# Shaping a minibinder against a DUF3368 domain-containing protein

How does a small protein cover a surface where long, positively charged side chains lie beside nonpolar ones? Lysine and arginine are flexible and well hydrated, and covering them costs both freedom and water, whereas leucine and isoleucine shed water readily. This site, on a DUF3368 domain-containing protein from Gammaproteobacteria, presents both kinds to a helical binder of 80 residues.

Target sequence: MSIIIADASPLIALATIGRLRLLQNLYQNVVIPRAVEKELKIDSHMRGAEELKQAIEEGWLKVSKHTFESASFFQLLHILDRGETEAIFLTELIEKTQPYQFLLIDERKGRKIAKKRGIKIAGSGAVLLAAKKKGFITSVKNELESMTTKGYRLSKALKQRLLELSGE

Starting binder sequence: NEEELVKTYYEKKAQLKDFMKKHMGIEVSDDFDENEAAFDTMDYLSDNPGVSKEVILEAIDILDIFVDDEDIEYLKSLAQ

Structure prediction before any mutation:
Amino acid sequence: MSIIIADASPLIALATIGRLRLLQNLYQNVVIPRAVEKELKIDSHMRGAEELKQAIEEGWLKVSKHTFESASFFQLLHILDRGETEAIFLTELIEKTQPYQFLLIDERKGRKIAKKRGIKIAGSGAVLLAAKKKGFITSVKNELESMTTKGYRLSKALKQRLLELSGE
Amino acid sequence: NEEELVKTYYEKKAQLKDFMKKHMGIEVSDDFDENEAAFDTMDYLSDNPGVSKEVILEAIDILDIFVDDEDIEYLKSLAQ
């Protein structure tokens, strides 16, 4: 069974609007590196923290124990945060032993670097598109507006593209 | 190869800081959040149609490392 690997930002964005379970429904198993788990702050008062904590307790959101200390890893920390860098390296490690569907990542530099390294990527928008196609949500536009109201920043270009693809 | 990418990143970050001061009138610290700055710069270009093609092309060259390919295509459309 294919898995997805996730960065923190899309998980927080989905949890904040109460839509984290879309990932379970669409993809079944999500793996995160340890740095991403720390960024989720599941024991805090942050919006979505309880939903994230529950996903880990239920076992469909899994935390990898792998660590990374190569020179290449440390060079990328100049550009990316630790969660993004670990997510990229974890994806490459997992690919060596099993298929994966994509790395879920929204941060622009991380997306560009992952693509150049041959990693299949998708963003939060792709999750919403897939969810609408499966009938789990009725409107990509409404979910995006809920996310931006709660502080998620979305470029005009990406918003236009997602609405085109969703027929909205 | 990562070392060259890091060098380019810092060069472009410095160029973005200079661009924001020169064209947008915004001065930021050396450790500014380049993700927010990239969004601010794209919004500025979108909201100010009087900005010249040359300034938009300069912004595209600087922003390439900070934004997605779809954002670059959008900015190119503004330079038409």

All structures and outcomes here are computed, with a score of the modelled interface standing in for any experiment. Each variant makes one substitution in the best design so far and is compared with that design.

## Helices 1, 3 and 4 of the binder

What does E3K do, reversing the charge of binder Glu3, which rests against target Gln75 from the start of helix 1?

Prediction: Binding is essentially unchanged in the calculation, and Glu3 stays. Lys3 lies against Gln75 too. That partner is neutral, which probably explains why either charge serves.

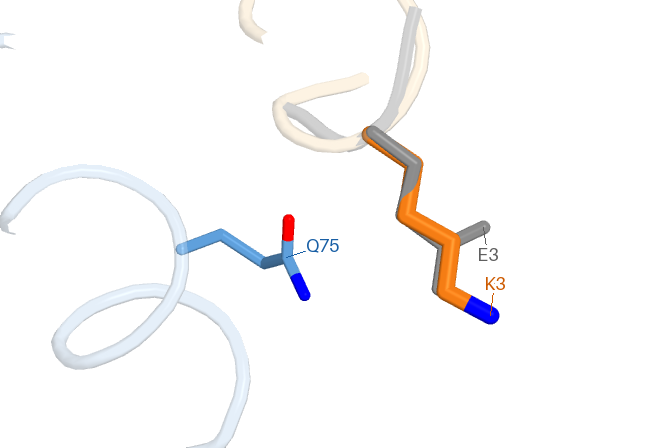
E3K beside target Gln75, with the old side chain in gray, the new one in orange and the target in blue. Each close-up shows one of several predicted models, with close polar atoms joined by dashes; the description keeps to bonds found in a majority of the models.

Binder Glu70, in helix 4, only grazes target Ala157 and Arg161. How does E70V fare?

Prediction: This substitution is predicted to improve binding, and it is carried forward. Val70 nestles against target Ala157, Leu158 and Arg161, while binder Asp68 gains contact with target Arg108. Alanine, leucine and the hydrocarbon stem of arginine offer a largely nonpolar patch, which a compact hydrophobic side chain likely covers better than glutamate does.

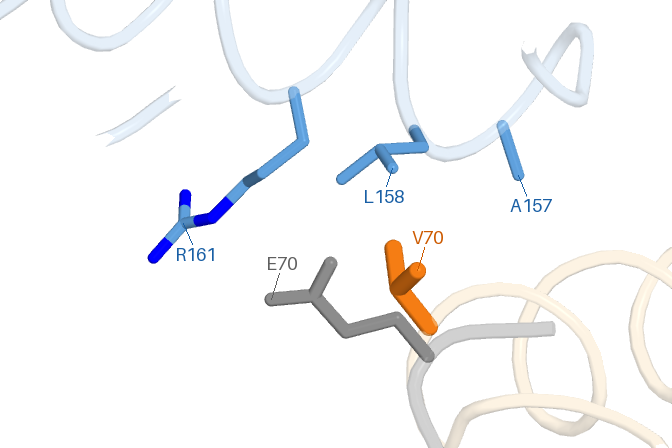
E70V with target Ala157, Leu158 and Arg161.

In helix 1, binder Leu5 sits against target Ile79 and Ile113. What happens when L5F puts an aromatic ring there?

Prediction: The variant is inferior by the score, so Leu5 remains. Phe5 reaches the same isoleucines, and binder Tyr10 gains contact with target Ile79 and a hydrogen bond to the backbone of target His78. However, binder Val6 parts from target Gln75, and binder Phe66 from target Lys109. The bulkier ring seems to fit only by shifting its neighbors.

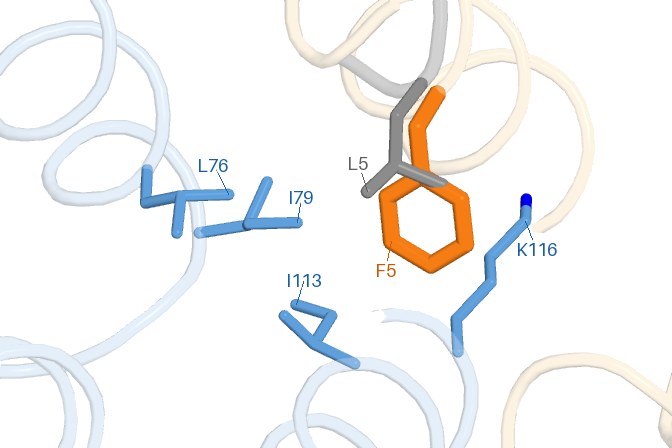
L5F among target Leu76, Ile79, Ile113 and Lys116.

What follows from F66L, which replaces the helix 3 ring that leans on target Lys109?

Prediction: The calculation finds little difference, and the binder keeps Phe66. Leu66 still touches Lys109, although a salt bridge between binder Asp68 and target Arg108 is lost. Either nonpolar side chain appears adequate against the lysine's stem.

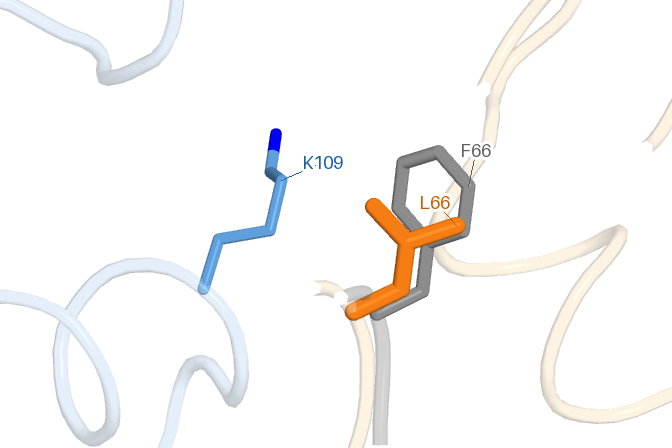
F66L next to target Lys109.

Binder Tyr9, in helix 1, touches both target Ile79 and Lys109. How does the interface respond to Y9W?

Prediction: Tryptophan is predicted to impair binding, and Tyr9 is retained. Trp9 keeps both partners, but binder Phe66 loses its contact with target Lys109, and binder Val67 replaces Asp68 against target Arg108. Because binder positions 9 and 66 share that lysine, the larger indole may disturb their joint packing.

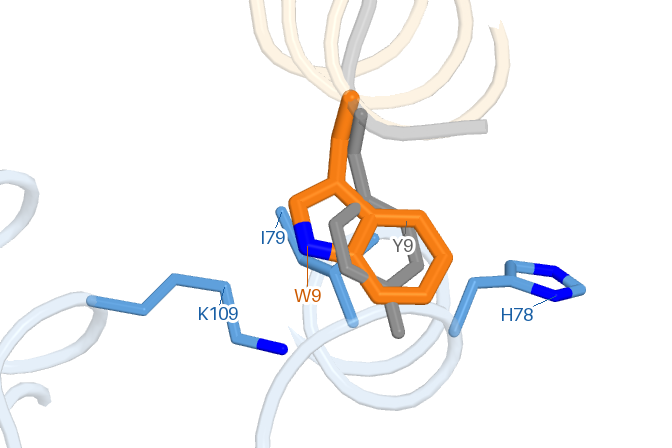
Y9W with target His78, Ile79 and Lys109.

## Charged positions on helices 2 and 4

Binder Asp43, in helix 2, forms a salt bridge with target Arg153. What is the effect of D43K?

Prediction: The calculation disfavors it, and Asp43 stays. Lys43 finds no lasting partner on the target. The likely cost is twofold: an ion pair disappears, and a positive charge arrives near target Arg153 and Lys156.

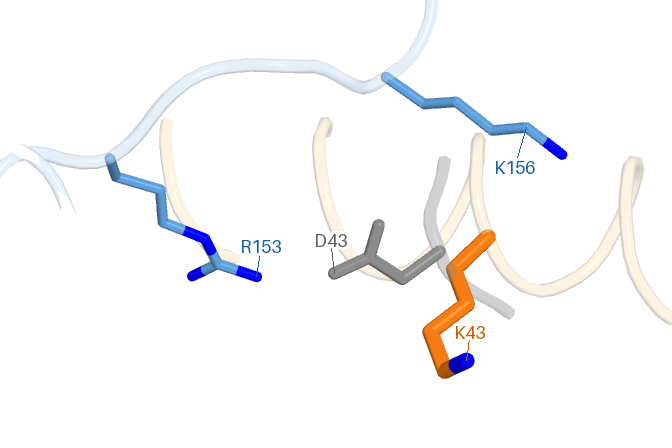
D43K near target Arg153 and Lys156.

Also in helix 2, binder Glu34 lies along target Lys109 and pairs with its charge. What if E34D shortens it by one methylene group?

Prediction: The variant is superior by the score and becomes the best design so far. Asp34 preserves both the packing and the salt bridge with Lys109. It also sits near the like charge of target Glu107, which loses its hydrogen bond to binder Asn35, so the contacts do not explain the gain. One possibility is that a shorter side chain gives up less freedom in making the same ion pair.

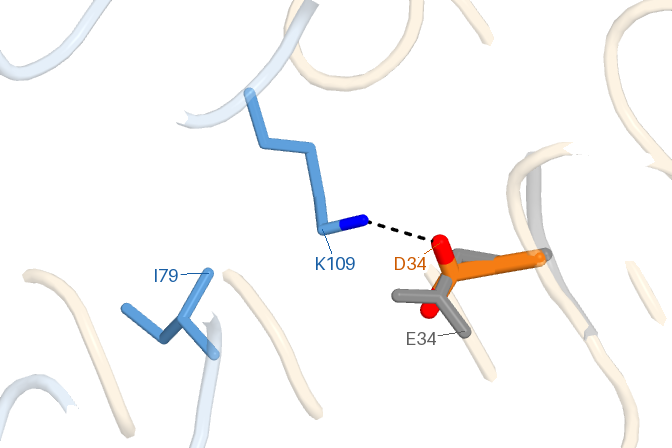
E34D with target Ile79 and Lys109.

Binder Lys76, in helix 4, has no consistent contact with the target. What does K76L bring?

Prediction: Computed binding stays about level, and the substitution is not kept. Leu76 does not engage the target either, so its hydrophobic side chain presumably has nothing to cover at the interface.

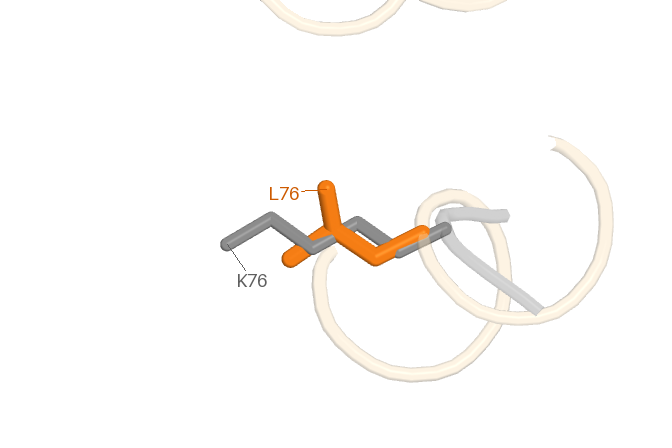
K76L, with no target residue near enough to be drawn.

## The tip of helix 1 and the target's 153–161 stretch

At the tip of helix 1, binder Glu2 touches target Ser72, Gln75 and Leu76, hydrogen-bonds to that serine and forms a salt bridge with target Arg117. How does E2K compare?

Prediction: Lysine is predicted to diminish binding, so Glu2 remains. Lys2 touches only Ser72, with neither the hydrogen bond nor the salt bridge, and binder Val6 loses contact with target Gln75. The same reversal is tolerated at binder position 3, probably because that residue has no positively charged partner to lose.

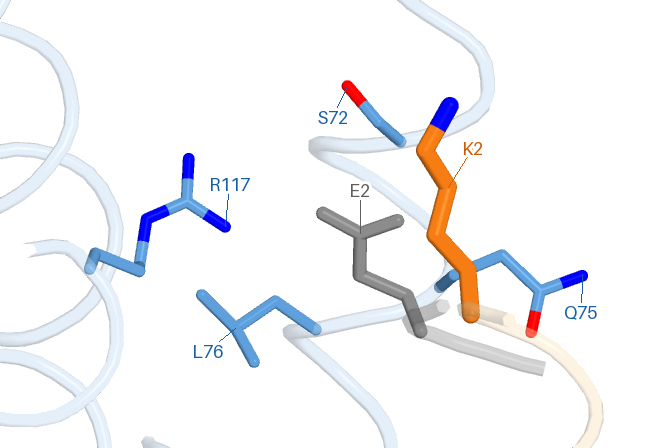
E2K with target Ser72, Gln75, Leu76 and Arg117.

And what of E2D, which puts a shorter acid in place of the glutamate linking the binder to target Ser72 and Arg117?

Prediction: The two acids score much alike, and Glu2 stays. Asp2 keeps the hydrogen bond, the salt bridge and the contact with target Gln75, but no longer reaches target Leu76. Together with E2K, this suggests that the carboxylate matters more here than the length of the side chain.

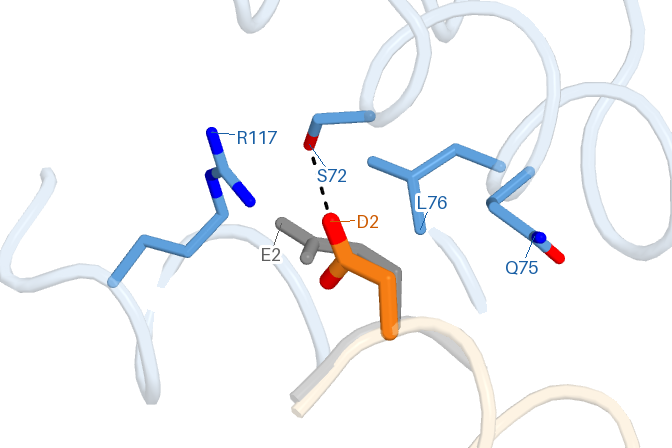
E2D with target Ser72, Gln75, Leu76 and Arg117.

Binder Phe39, in helix 2, lies against target Arg108 and the target loop of Arg153, Leu154 and Ser155. What comes of adding a hydroxyl through F39Y?

Prediction: No clear change in binding is predicted, and Phe39 is retained. Tyr39 covers the same residues and adds a hydrogen bond to the backbone of Arg153. That bond may only repay the cost of taking the hydroxyl out of water.

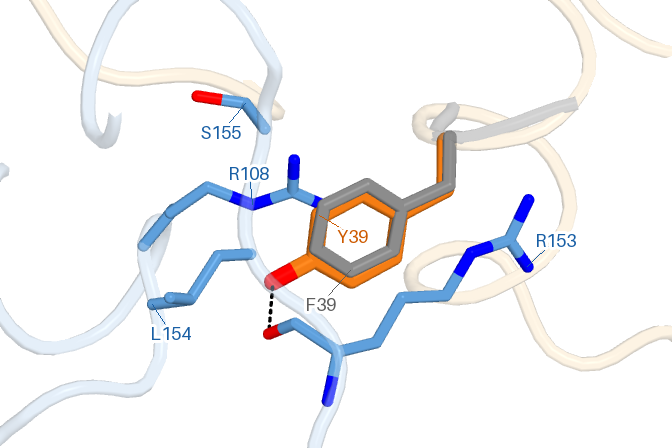
F39Y against target Arg108, Arg153, Leu154 and Ser155.

Binder Val70 contacts target Ala157, Leu158 and Arg161. How does V70I, one carbon larger, perform?

Prediction: The calculation has no real preference, so Val70 stays. Ile70 touches Ala157 and Arg161 but not Leu158. A branched nonpolar side chain seems to be what suits this patch, and the contact with Leu158 does not appear essential.

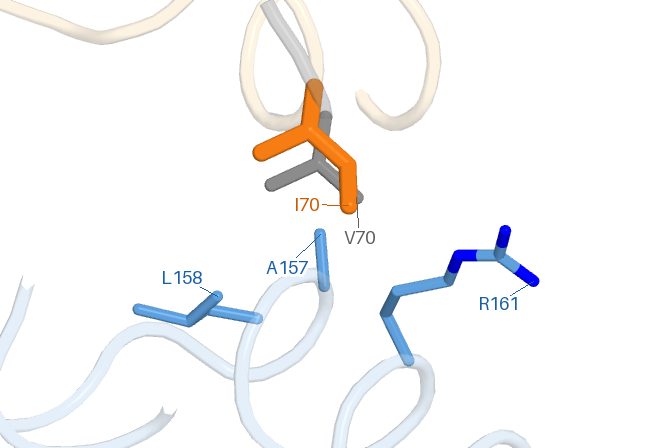
V70I beside target Ala157, Leu158 and Arg161.

What happens when F39G exchanges the binder's ring on target Arg108, Arg153, Leu154 and Ser155 for glycine?

Prediction: This variant is disfavored by the calculation, and Phe39 remains. The ring's packing vanishes, leaving Gly39 with a backbone hydrogen bond to Arg153. Binder Glu36 loses its salt bridge to that arginine, and binder Val67 its backbone hydrogen bond to target Lys112.

Other shifts do not compensate: binder Asn35 gains hydrogen bonds to target Glu107 and Lys109, binder Asp68 meets target Arg111, and binder Asp34 is no longer close to target Glu107. Since phenylalanine and tyrosine perform alike, their shared ring is the likely asset. Glycine may also loosen helix 2.

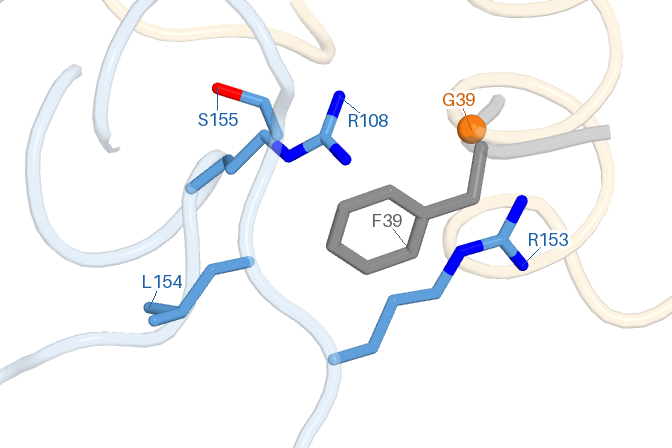
F39G with target Arg108, Arg153, Leu154 and Ser155.

One turn along helix 2, binder Met42 makes only glancing contact with target Arg108 and Ser155. What does M42E do?

Prediction: Glutamate is predicted to boost binding, and it joins the best design so far. Glu42 forms a salt bridge with Arg108. Nearby, target Lys156 trades its hydrogen bond with binder Ser46 for a salt bridge with binder Asp43. The gain plausibly comes from giving a little-used position a charge that complements the arginine beside it.

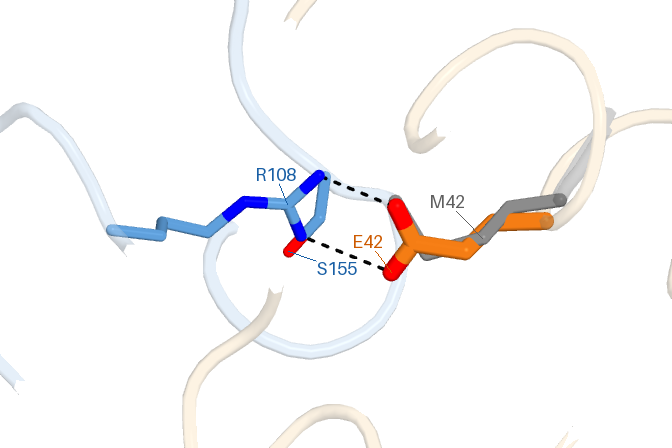
M42E near target Arg108 and Ser155.

With Glu42 in place, binder Glu2 still touches target Ser72, Gln75 and Leu76 and pairs with target Arg117. How does E2D fare in this setting?

Prediction: The result is again about even, and Glu2 is kept. Asp2 gives up Leu76 while holding the hydrogen bond to Ser72 and the salt bridge to Arg117, which supports the view that either acid can fill this role.

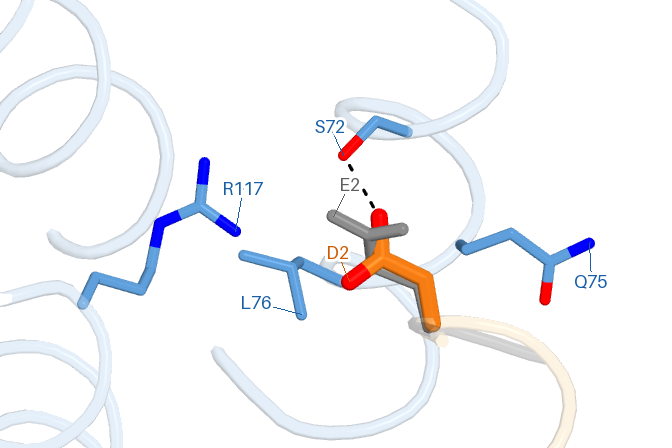
E2D among target Ser72, Gln75, Leu76 and Arg117.

## The interface as a whole

The best design overall carries E34D, M42E and E70V. It is far superior to the starting design by the score, and its interface is modelled with confidence.

Final binder sequence: NEEELVKTYYEKKAQLKDFMKKHMGIEVSDDFDDNEAAFDTEDYLSDNPGVSKEVILEAIDILDIFVDDVDIEYLKSLAQ

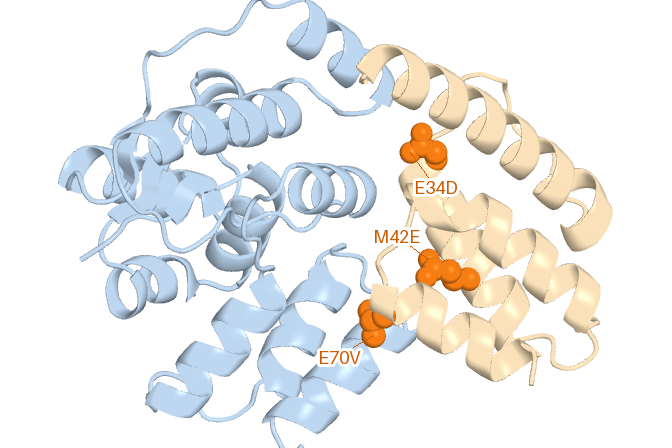
The whole final complex, with the target in pale blue, the binder in pale orange and the side chains that differ from the start as orange spheres.

What does this target want from a binder? The predictions favor acids placed within reach of its arginines and lysines. On the binder, that means glutamate or aspartate at position 2 for target Arg117, aspartate in preference to glutamate at 34 for target Lys109, glutamate at 42 for target Arg108, and aspartate at 43 for target Arg153 and Lys156. Binder Glu36, Asp40, Asp47, Asp64, Asp68, Asp69 and Asp71 extend the modelled network of salt bridges, although no variant tests them directly.

Between the charges, the predictions favor nonpolar side chains of fitting size. Binder Leu5 and Tyr9 cover target Ile79, phenylalanine or tyrosine at binder position 39 lies on the target's 153–155 loop, and valine or isoleucine at binder position 70 covers the patch around target Ala157. Binder position 66 accepts phenylalanine or leucine, and positions 3 and 76 tolerate the substitutions tried.

The calculations argue against lysine in place of the binder's paired acids at positions 2 and 43, against the bulkier phenylalanine at 5 or tryptophan at 9, and against trading the ring at 39 for glycine.